Shaping an antibody against a gramicidin synthase carrier domain

The target is a carrier domain from linear gramicidin synthase subunit A of Brevibacillus parabrevis. The site spans helices and adjoining loops, mixing charged, polar and hydrophobic side chains.

Target sequence: APTDELEQQLAQVWSHVLGIPQMGIDDHFLERGGDSIKVMQLIHQLKNIGLSLRYDQLFTHPTIRQLKRLLTEQK

Starting antibody Fv: VH: QVQLVQSGAEVKKPGASVKVSCKASGYNINRGSLHWVRQAPGQGLEWMGWILPGLGLTNYAQKVQGRVTMTADTSTSTAYMDLRSLRSDDTAVYYCARSSVRRGLDVWGQGTTVTVSS VL: DIVMTQTPLSLSVTPGQPASISCKSSQSVVDSNGDNLLYWYLQKPGQPPQLLIYEASNRASGVPDRFSGSGSGTDFTLKISRVEAEDVGIYYCMQRRKLPATFGQGTKVEIK

The predicted pose of the binder on its target:
Amino acid sequence: APTDELEQQLAQVWSHVLGIPQMGIDDHFLERGGDSIKVMQLIHQLKNIGLSLRYDQLFTHPTIRQLKRLLTEQK
Amino acid sequence: QVQLVQSGAEVKKPGASVKVSCKASGYNINRGSLHWVRQAPGQGLEWMGWILPGLGLTNYAQKVQGRVTMTADTSTSTAYMDLRSLRSDDTAVYYCARSSVRRGLDVWGQGTTVTVSS
Amino acid sequence: DIVMTQTPLSLSVTPGQPASISCKSSQSVVDSNGDNLLYWYLQKPGQPPQLLIYEASNRASGVPDRFSGSGSGTDFTLKISRVEAEDVGIYYCMQRRKLPATFGQGTKVEIK
């Protein structure tokens, strides 16, 4: 389950885009109803909280845990 | 340079509401999260919650849940914290602070003193 | 909630002498990436808190190298190698491993 600040922020954004009430940090976005349109929405929404991602990075890091690692390493 | 400038001091009676503003300059407030932290006289720091201004998503500390509303106006780069049903133990300096992915709460506003007394 | 306990709560230090502040958390503050989500702040008299150390051991921009942080898991230390007059204030540790983010009680550092 998401516990720290960044995990909870990412989980809220995921839940917002996917229209689901809960998102675990190891849940795969495609398995929870994600598609290419929702990926673009997610990238847009992440940019709105200051997190820049390429389309391919989201597919190679499809869980909150993996994405958090990518984002913390970038800066 | 990045700055957060808060509204001026407020004196309120129990049961009233207060709305504190926090205007950002030097960065886009809709990027990242903004936190509110308060400090009662002679006491330590108490986290109140955060807002993601670009999305309007919030997370409130349980102690203030139901009494606080955090909002933002991204067009004016200003965040707001509205605390209702004030009690004397809400007397504190209220800070807004920017949160960074790595550095935590790295830029703080100057603080807004709210005094609640009968 | 994760409780943060600082010791001592007050220090009186002769200028040029070292100071050391301990912060202990009731639970591990290590995140899923192995990072310690532990932060040190200085609140100088009449000022808002300012960030000194992030993720246990990294100095924030502009922070003098006489400040250093160490520790992991639940036990953390802030050291000031030579206390100067401008270092007077209240030092807080903070964790954001688990919401609500919580602060220690503060350690007041003053000059003798």
């Amino acid at each position: 389950a998401p516990t720290d600040e960044l995990e909870q922020q990412l989980a809220q954004v995921w839940s917002h885009v996917l229209g689901i009430p809960q998102m675990g940090i190891d849940d795969h976005f495609l398995e929870r109803g994600g598609d290419s349109i929702k990926v673009m929405q997610l990238i847009h929404q992440l940019k709105n909280i200051g997190l820049s991602l390429r389309y391919d990075q989201l597919f190679t890091h499809p869980t909150i845990r993996q994405l958090k690692r990518l984002l913390t390493e970038q800066k | 340079q990045v700055q957060l400038v808060q509204s001026g001091a407020e004196v309120k009676k129990p049961g009233a509401s207060v709305k504190v503003s926090c205007k950002a300059s030097g960065y886009n407030i809709n990027r990242g999260s903004l936190h509110w932290v308060r400090q009662a006289p002679g006491q330590g720091l108490e986290w109140m919650g955060w807002i993601l201004p670009g999305l309007g998503l919030t997370n409130y500390a349980q102690k203030v849940q139901g009494r606080v509303t955090m909002t933002a106006d991204t067009s004016t780069s200003t965040a707001y914290m509205d605390l209702r049903s004030l009690r004397s133990d809400d007397t504190a300096v209220y800070y807004c602070a920017r949160s960074s992915v790595r550095r935590g709460l790295d830029v703080w506003g100057q603080g807004t003193t709210v005094t609640v007394s009968s | 909630d994760i409780v943060m306990t600082q010791t001592p709560l007050s220090l009186s230090v002769t200028p040029g002498q070292p100071a050391s502040i301990s912060c202990k958390s009731s639970q591990s503050v290590v995140d899923s990436n192995g990072d310690n989500l532990l932060y040190w702040y200085l609140q100088k008299p009449g000022q808002p808190p300012q960030l000194l150390i992030y993720e246990a051991s990294n100095r924030a921009s502009g922070v003098p190298d006489r400040f250093s942080g160490s520790g992991s898991g639940t036990d953390f230390t802030l050291k000031i190698s030579r206390v100067e007059a401008e270092d007077v204030g209240i030092y807080y540790c903070m964790q954001r491993r688990k919401l609500p983010a919580t602060f220690g009680q503060g350690t007041k550092v003053e000059i003798k």

Every structure and every effect on binding here is a computed prediction, not a measurement. Numbering runs sequentially along each chain. Antibody residues are marked VH or VL, and unmarked residues belong to the target. Each mutant is compared with the parent sequence, the best design so far.

How does binding shift, if at all, with VH L57I and VL R97F? It is predicted to shift downward. In the parent sequence, VH Leu57 rests against the target's Gln12, while VL Arg97 hydrogen-bonds to Thr3 and pairs backbones with Asp4. The mutant cannot be placed reliably on the target, so contacts cannot say which replacement hurts.

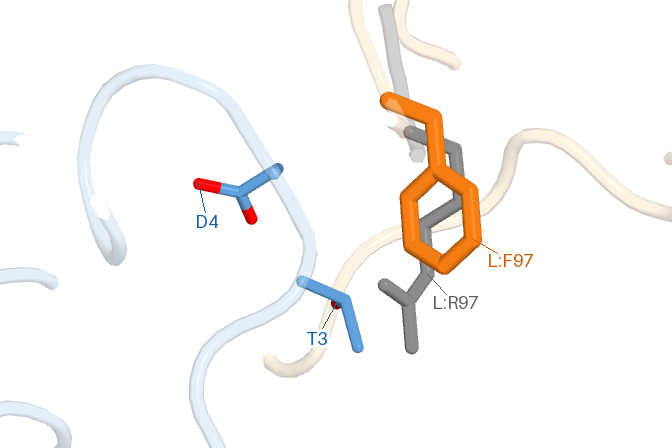
VL R97F near Thr3 and Asp4, with the old side chain gray, the new one orange and target residues blue. The close-ups each come from a single predicted structure, whose polar contacts are dashed; some don't hold up in repeat predictions, and the text doesn't count them.

Should VH H35T with VH W50N be avoided? Not necessarily; the pair is predicted to be neutral. VH Thr35 keeps the histidine's hydrogen bond to Glu5, and VH Asn50 trades the tryptophan's packing against Gln9 and Gln12 for a bond to Glu5. Gains and losses may cancel, and the parent sequence stays.

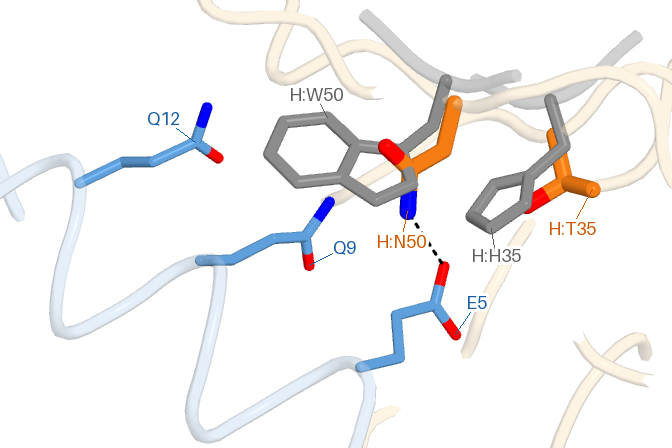
VH W50N and H35T near Glu5, Gln9 and Gln12.

What do VH H35N and VL R96K do to affinity? They reduce it in the prediction. Both original residues hold Glu5, VH His35 by a hydrogen bond and VL Arg96 by a salt bridge. Disturbing them together may be too much, but the modelled complex is too uncertain to tell.

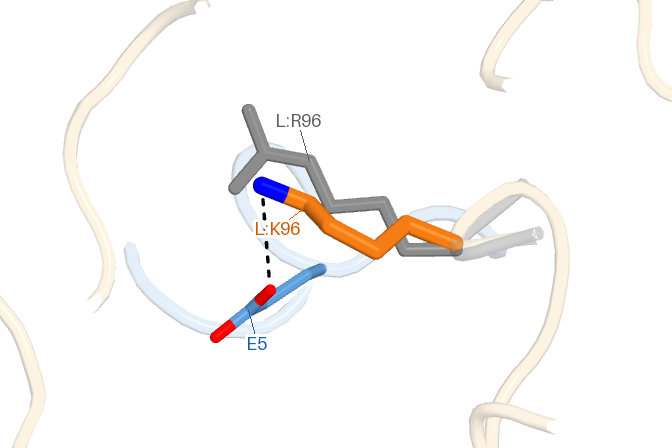
VL R96K beside Glu5.

Would a mutant with VH R31K and VH V101I lose its grip? No, its predicted grip tightens, and both replacements are kept. VH Lys31 lies against Gly50 as the arginine did, while VH Ile101 reaches Lys75 as well as Thr72. The larger hydrophobic side chain may fill the space better, though neither replacement is tested alone.

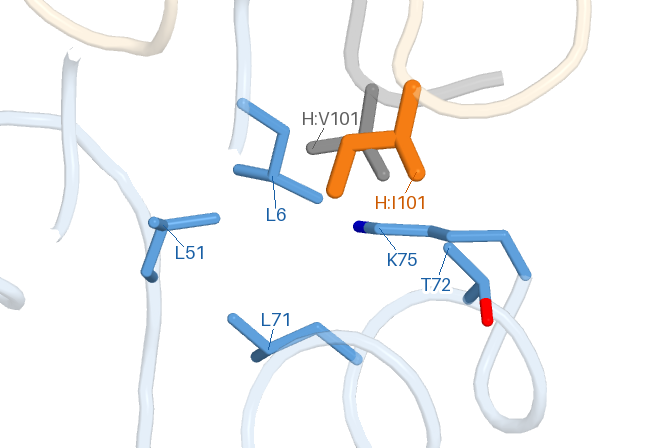
VH V101I among Leu6, Leu51, Leu71, Thr72 and Lys75.

Would adopting VH R102K and VL L99H improve the binder? No, it is a lateral change in computed binding, and is set aside. VH Lys102 only grazes Thr72 and Lys75, where the arginine packed. VL His99 preserves the leucine's backbone bond to Thr3 and its contact with Gln8. New contacts elsewhere may offset the loss.

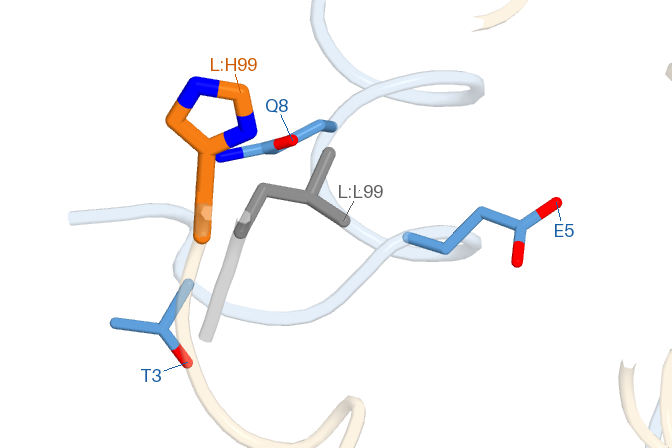
VL L99H near Thr3, Glu5 and Gln8.

Does binding shift with VH N59T? No shift is predicted. VH Asn59 hydrogen-bonds to Gln8, whereas the threonine bonds to Gln12, a helical turn along. This looks like an even trade, and the asparagine stays.

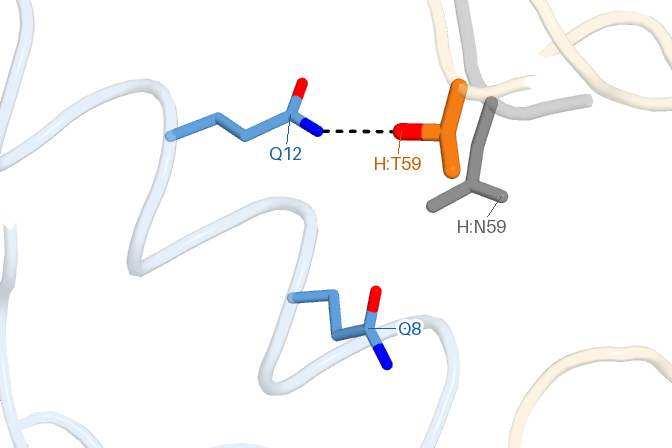
VH N59T with Gln8 and Gln12.

Should the combination of VH G32N, S33T and L57I be avoided? Not necessarily; it is modelled as neutral, though it is not kept. VH Asn32 loses the glycine's backbone bond to Ile49. VH Thr33 drops the serine's bond to Gln9 but still bonds to Glu5, and now packs against it. VH Ile57 meets Gln12 as the leucine did.

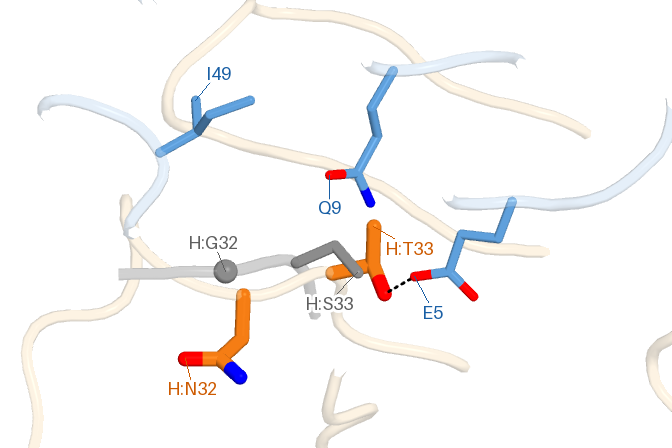
VH S33T and G32N near Glu5, Gln9 and Ile49.

What happens to affinity with VH L57F, VL S32T and VL A101I? Predicted affinity rises, and all three enter the parent sequence. VH Phe57 extends beyond Gln12 to Val13 and His16, a helix face that plausibly suits a broad ring. VL Thr32 retains the serine's contacts with Glu7 and Arg65 and adds a hydrogen bond to Lys68. VL position 101 makes no lasting target contact either way. The credit cannot be divided.

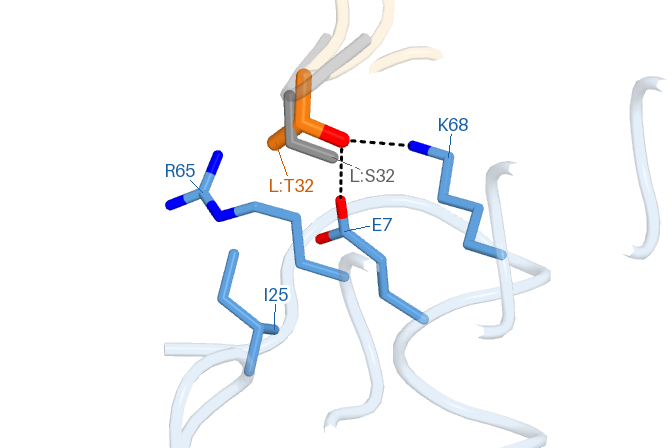
VL S32T among Glu7, Ile25, Arg65 and Lys68.

If VH I101P were made, would the antibody lose grip? Yes, its grip is expected to loosen. The isoleucine sits against Thr72 and Lys75, while proline merely brushes Leu6, Leu51 and Thr72. Its compact ring probably lacks reach and may also constrain the loop.

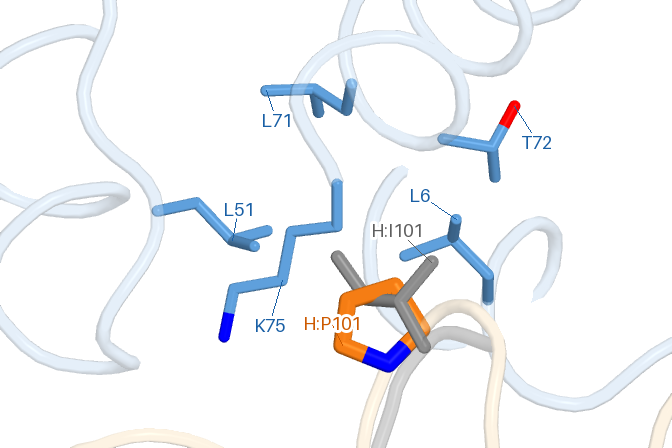
VH I101P among Leu6, Leu51, Leu71, Thr72 and Lys75.

Would switching to VL T32Q be an improvement? No, it is a predicted setback. Glutamine touches Ile25 and Arg65 but gives up the threonine's hydrogen bonds to Glu7 and Lys68. A short side chain bearing a hydroxyl seems better placed among these charges.

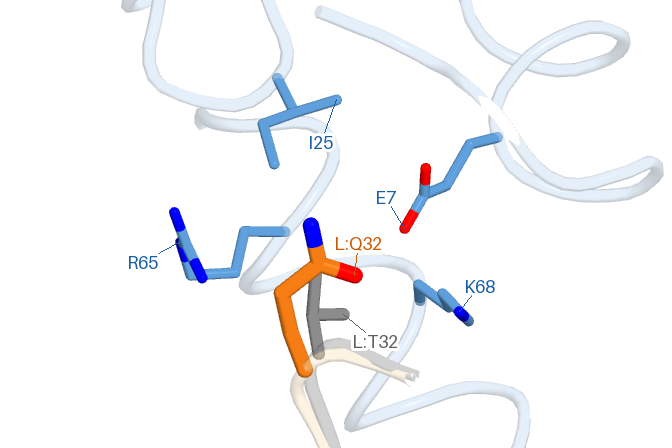
VL T32Q among Glu7, Ile25, Arg65 and Lys68.

How does binding shift, if at all, with VL R96N? Computed binding doesn't shift, and the arginine stays. Asparagine loses the salt bridge to Glu5 and only skims that residue and Asp4. The bridge appears dispensable here, perhaps because VH also supplies partners for Glu5.

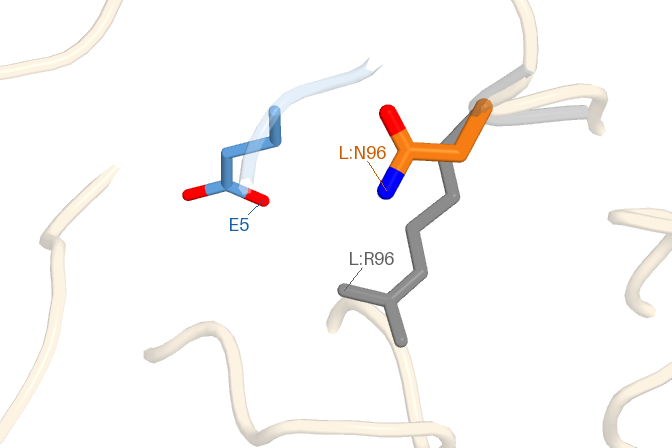
VL R96N beside Glu5.

Should VL L99M be avoided? No, it greatly boosts predicted binding and is carried forward. Where leucine packs only against Gln8, methionine lies along Asp4, Glu5 and Gln8, and its backbone bonds to that of Thr3. Its flexible, unbranched side chain may follow the carbon portions of these polar residues more closely.

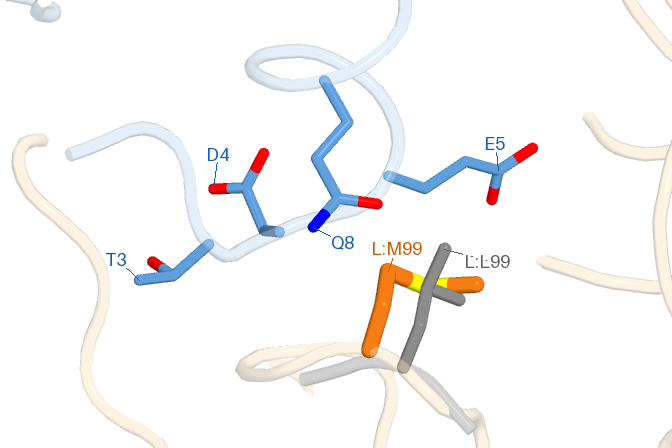
VL L99M with Thr3, Asp4, Glu5 and Gln8.

What do VH K31R and VL M99L do to affinity? They sharply reduce its predicted value. VH position 31 touches Gly50 either way. VL Leu99 keeps the backbone bond to Thr3 but no longer covers Asp4 and Glu5, suggesting that this packing is methionine's main advantage.

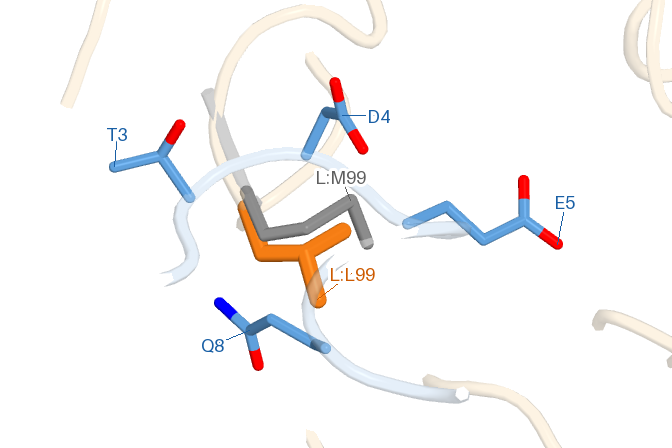
VL M99L with Thr3, Asp4, Glu5 and Gln8.

Would the VL K98S mutant lose grip? No, its modelled grip stays the same, and the parent sequence stands. Lysine and serine both scarcely reach Thr3, so there seems little to lose.

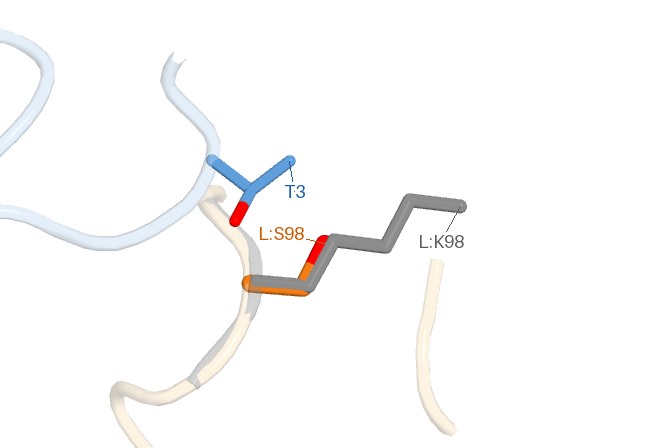
VL K98S beside Thr3.

Would taking VH F57L with VL M99L improve the binder? No, a large setback is predicted. VH Leu57 keeps Gln12 but lets go of Val13 and His16, while VL Leu99 retains only Gln8. Both patches shrink together, so the ring's own contribution remains uncertain.

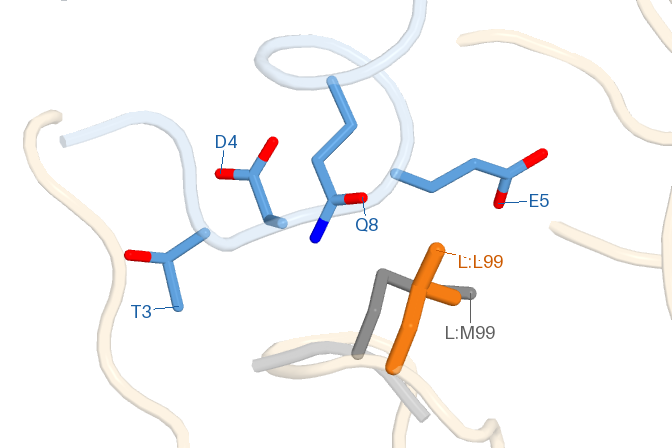
VL M99L near Thr3, Asp4, Glu5 and Gln8.

Does binding shift with VL R97H? It shifts downward in the prediction. Backbone pairing with Asp4 survives, but histidine bonds to Thr3 through its backbone, replacing the arginine's side-chain bond. That is at most a partial explanation, since the arginine's bond also disappears in an earlier mutant that improves.

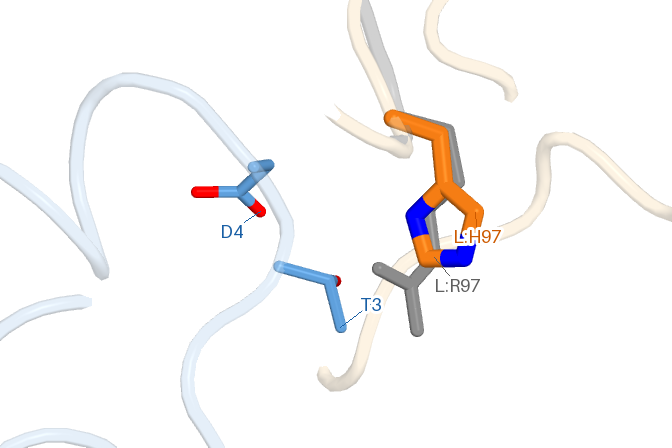
VL R97H near Thr3 and Asp4.

Should VL K98H be avoided? No, it slightly boosts predicted binding and is kept. Like the lysine, histidine hardly meets Thr3, but nearby VL Arg96 gains packing and a backbone bond with Glu5. The benefit may be indirect, through the shape of the loop.

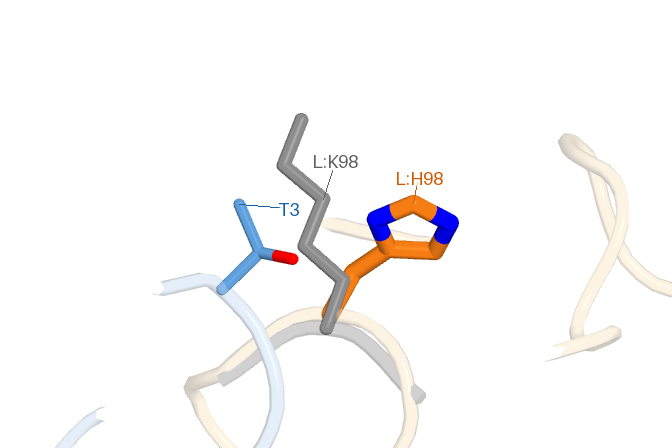
VL K98H beside Thr3.

This mutant is the best overall, with a confidently modelled interface and far better predicted binding than the start. It carries VH R31K, L57F and V101I, and VL S32T, K98H, L99M and A101I.

Final antibody: VH: QVQLVQSGAEVKKPGASVKVSCKASGYNINKGSLHWVRQAPGQGLEWMGWILPGLGFTNYAQKVQGRVTMTADTSTSTAYMDLRSLRSDDTAVYYCARSSIRRGLDVWGQGTTVTVSS VL: DIVMTQTPLSLSVTPGQPASISCKSSQSVVDTNGDNLLYWYLQKPGQPPQLLIYEASNRASGVPDRFSGSGSGTDFTLKISRVEAEDVGIYYCMQRRHMPITFGQGTKVEIK

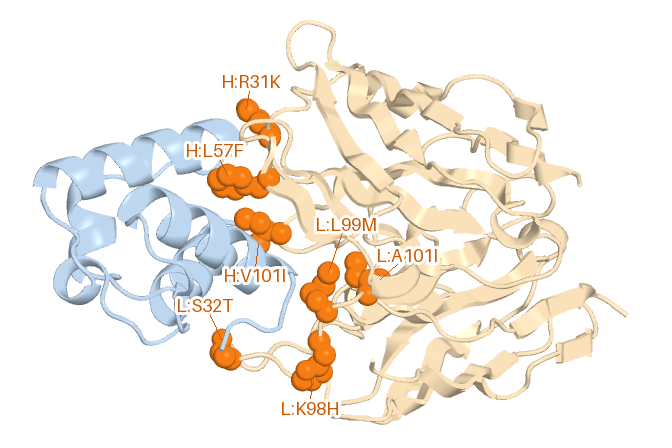
The final complex, with the target pale blue, the antibody pale orange and side chains that differ from the start as orange spheres.

The predictions favor a binder that closely covers the target from Thr3 to Gln8. The clearest preference is for flexible methionine at VL 99, supported by arginine at VL 97 and, slightly, histidine at VL 98. Glu5 takes hydrogen bonds from VH Ser33, His35 and Ser99, while its salt bridge with VL Arg96 appears optional.

Around this center, they favor a small hydroxyl side chain at VL 32 near Lys68, a branched hydrophobic one at VH 101 near Lys75, and probably an aromatic ring at VH 57 over Val13 and His16, although each arrives alongside other replacements. They disfavor leucine at VL 99, histidine at VL 97, glutamine at VL 32 and proline at VH 101, as well as VH L57I paired with VL R97F and VH H35N paired with VL R96K.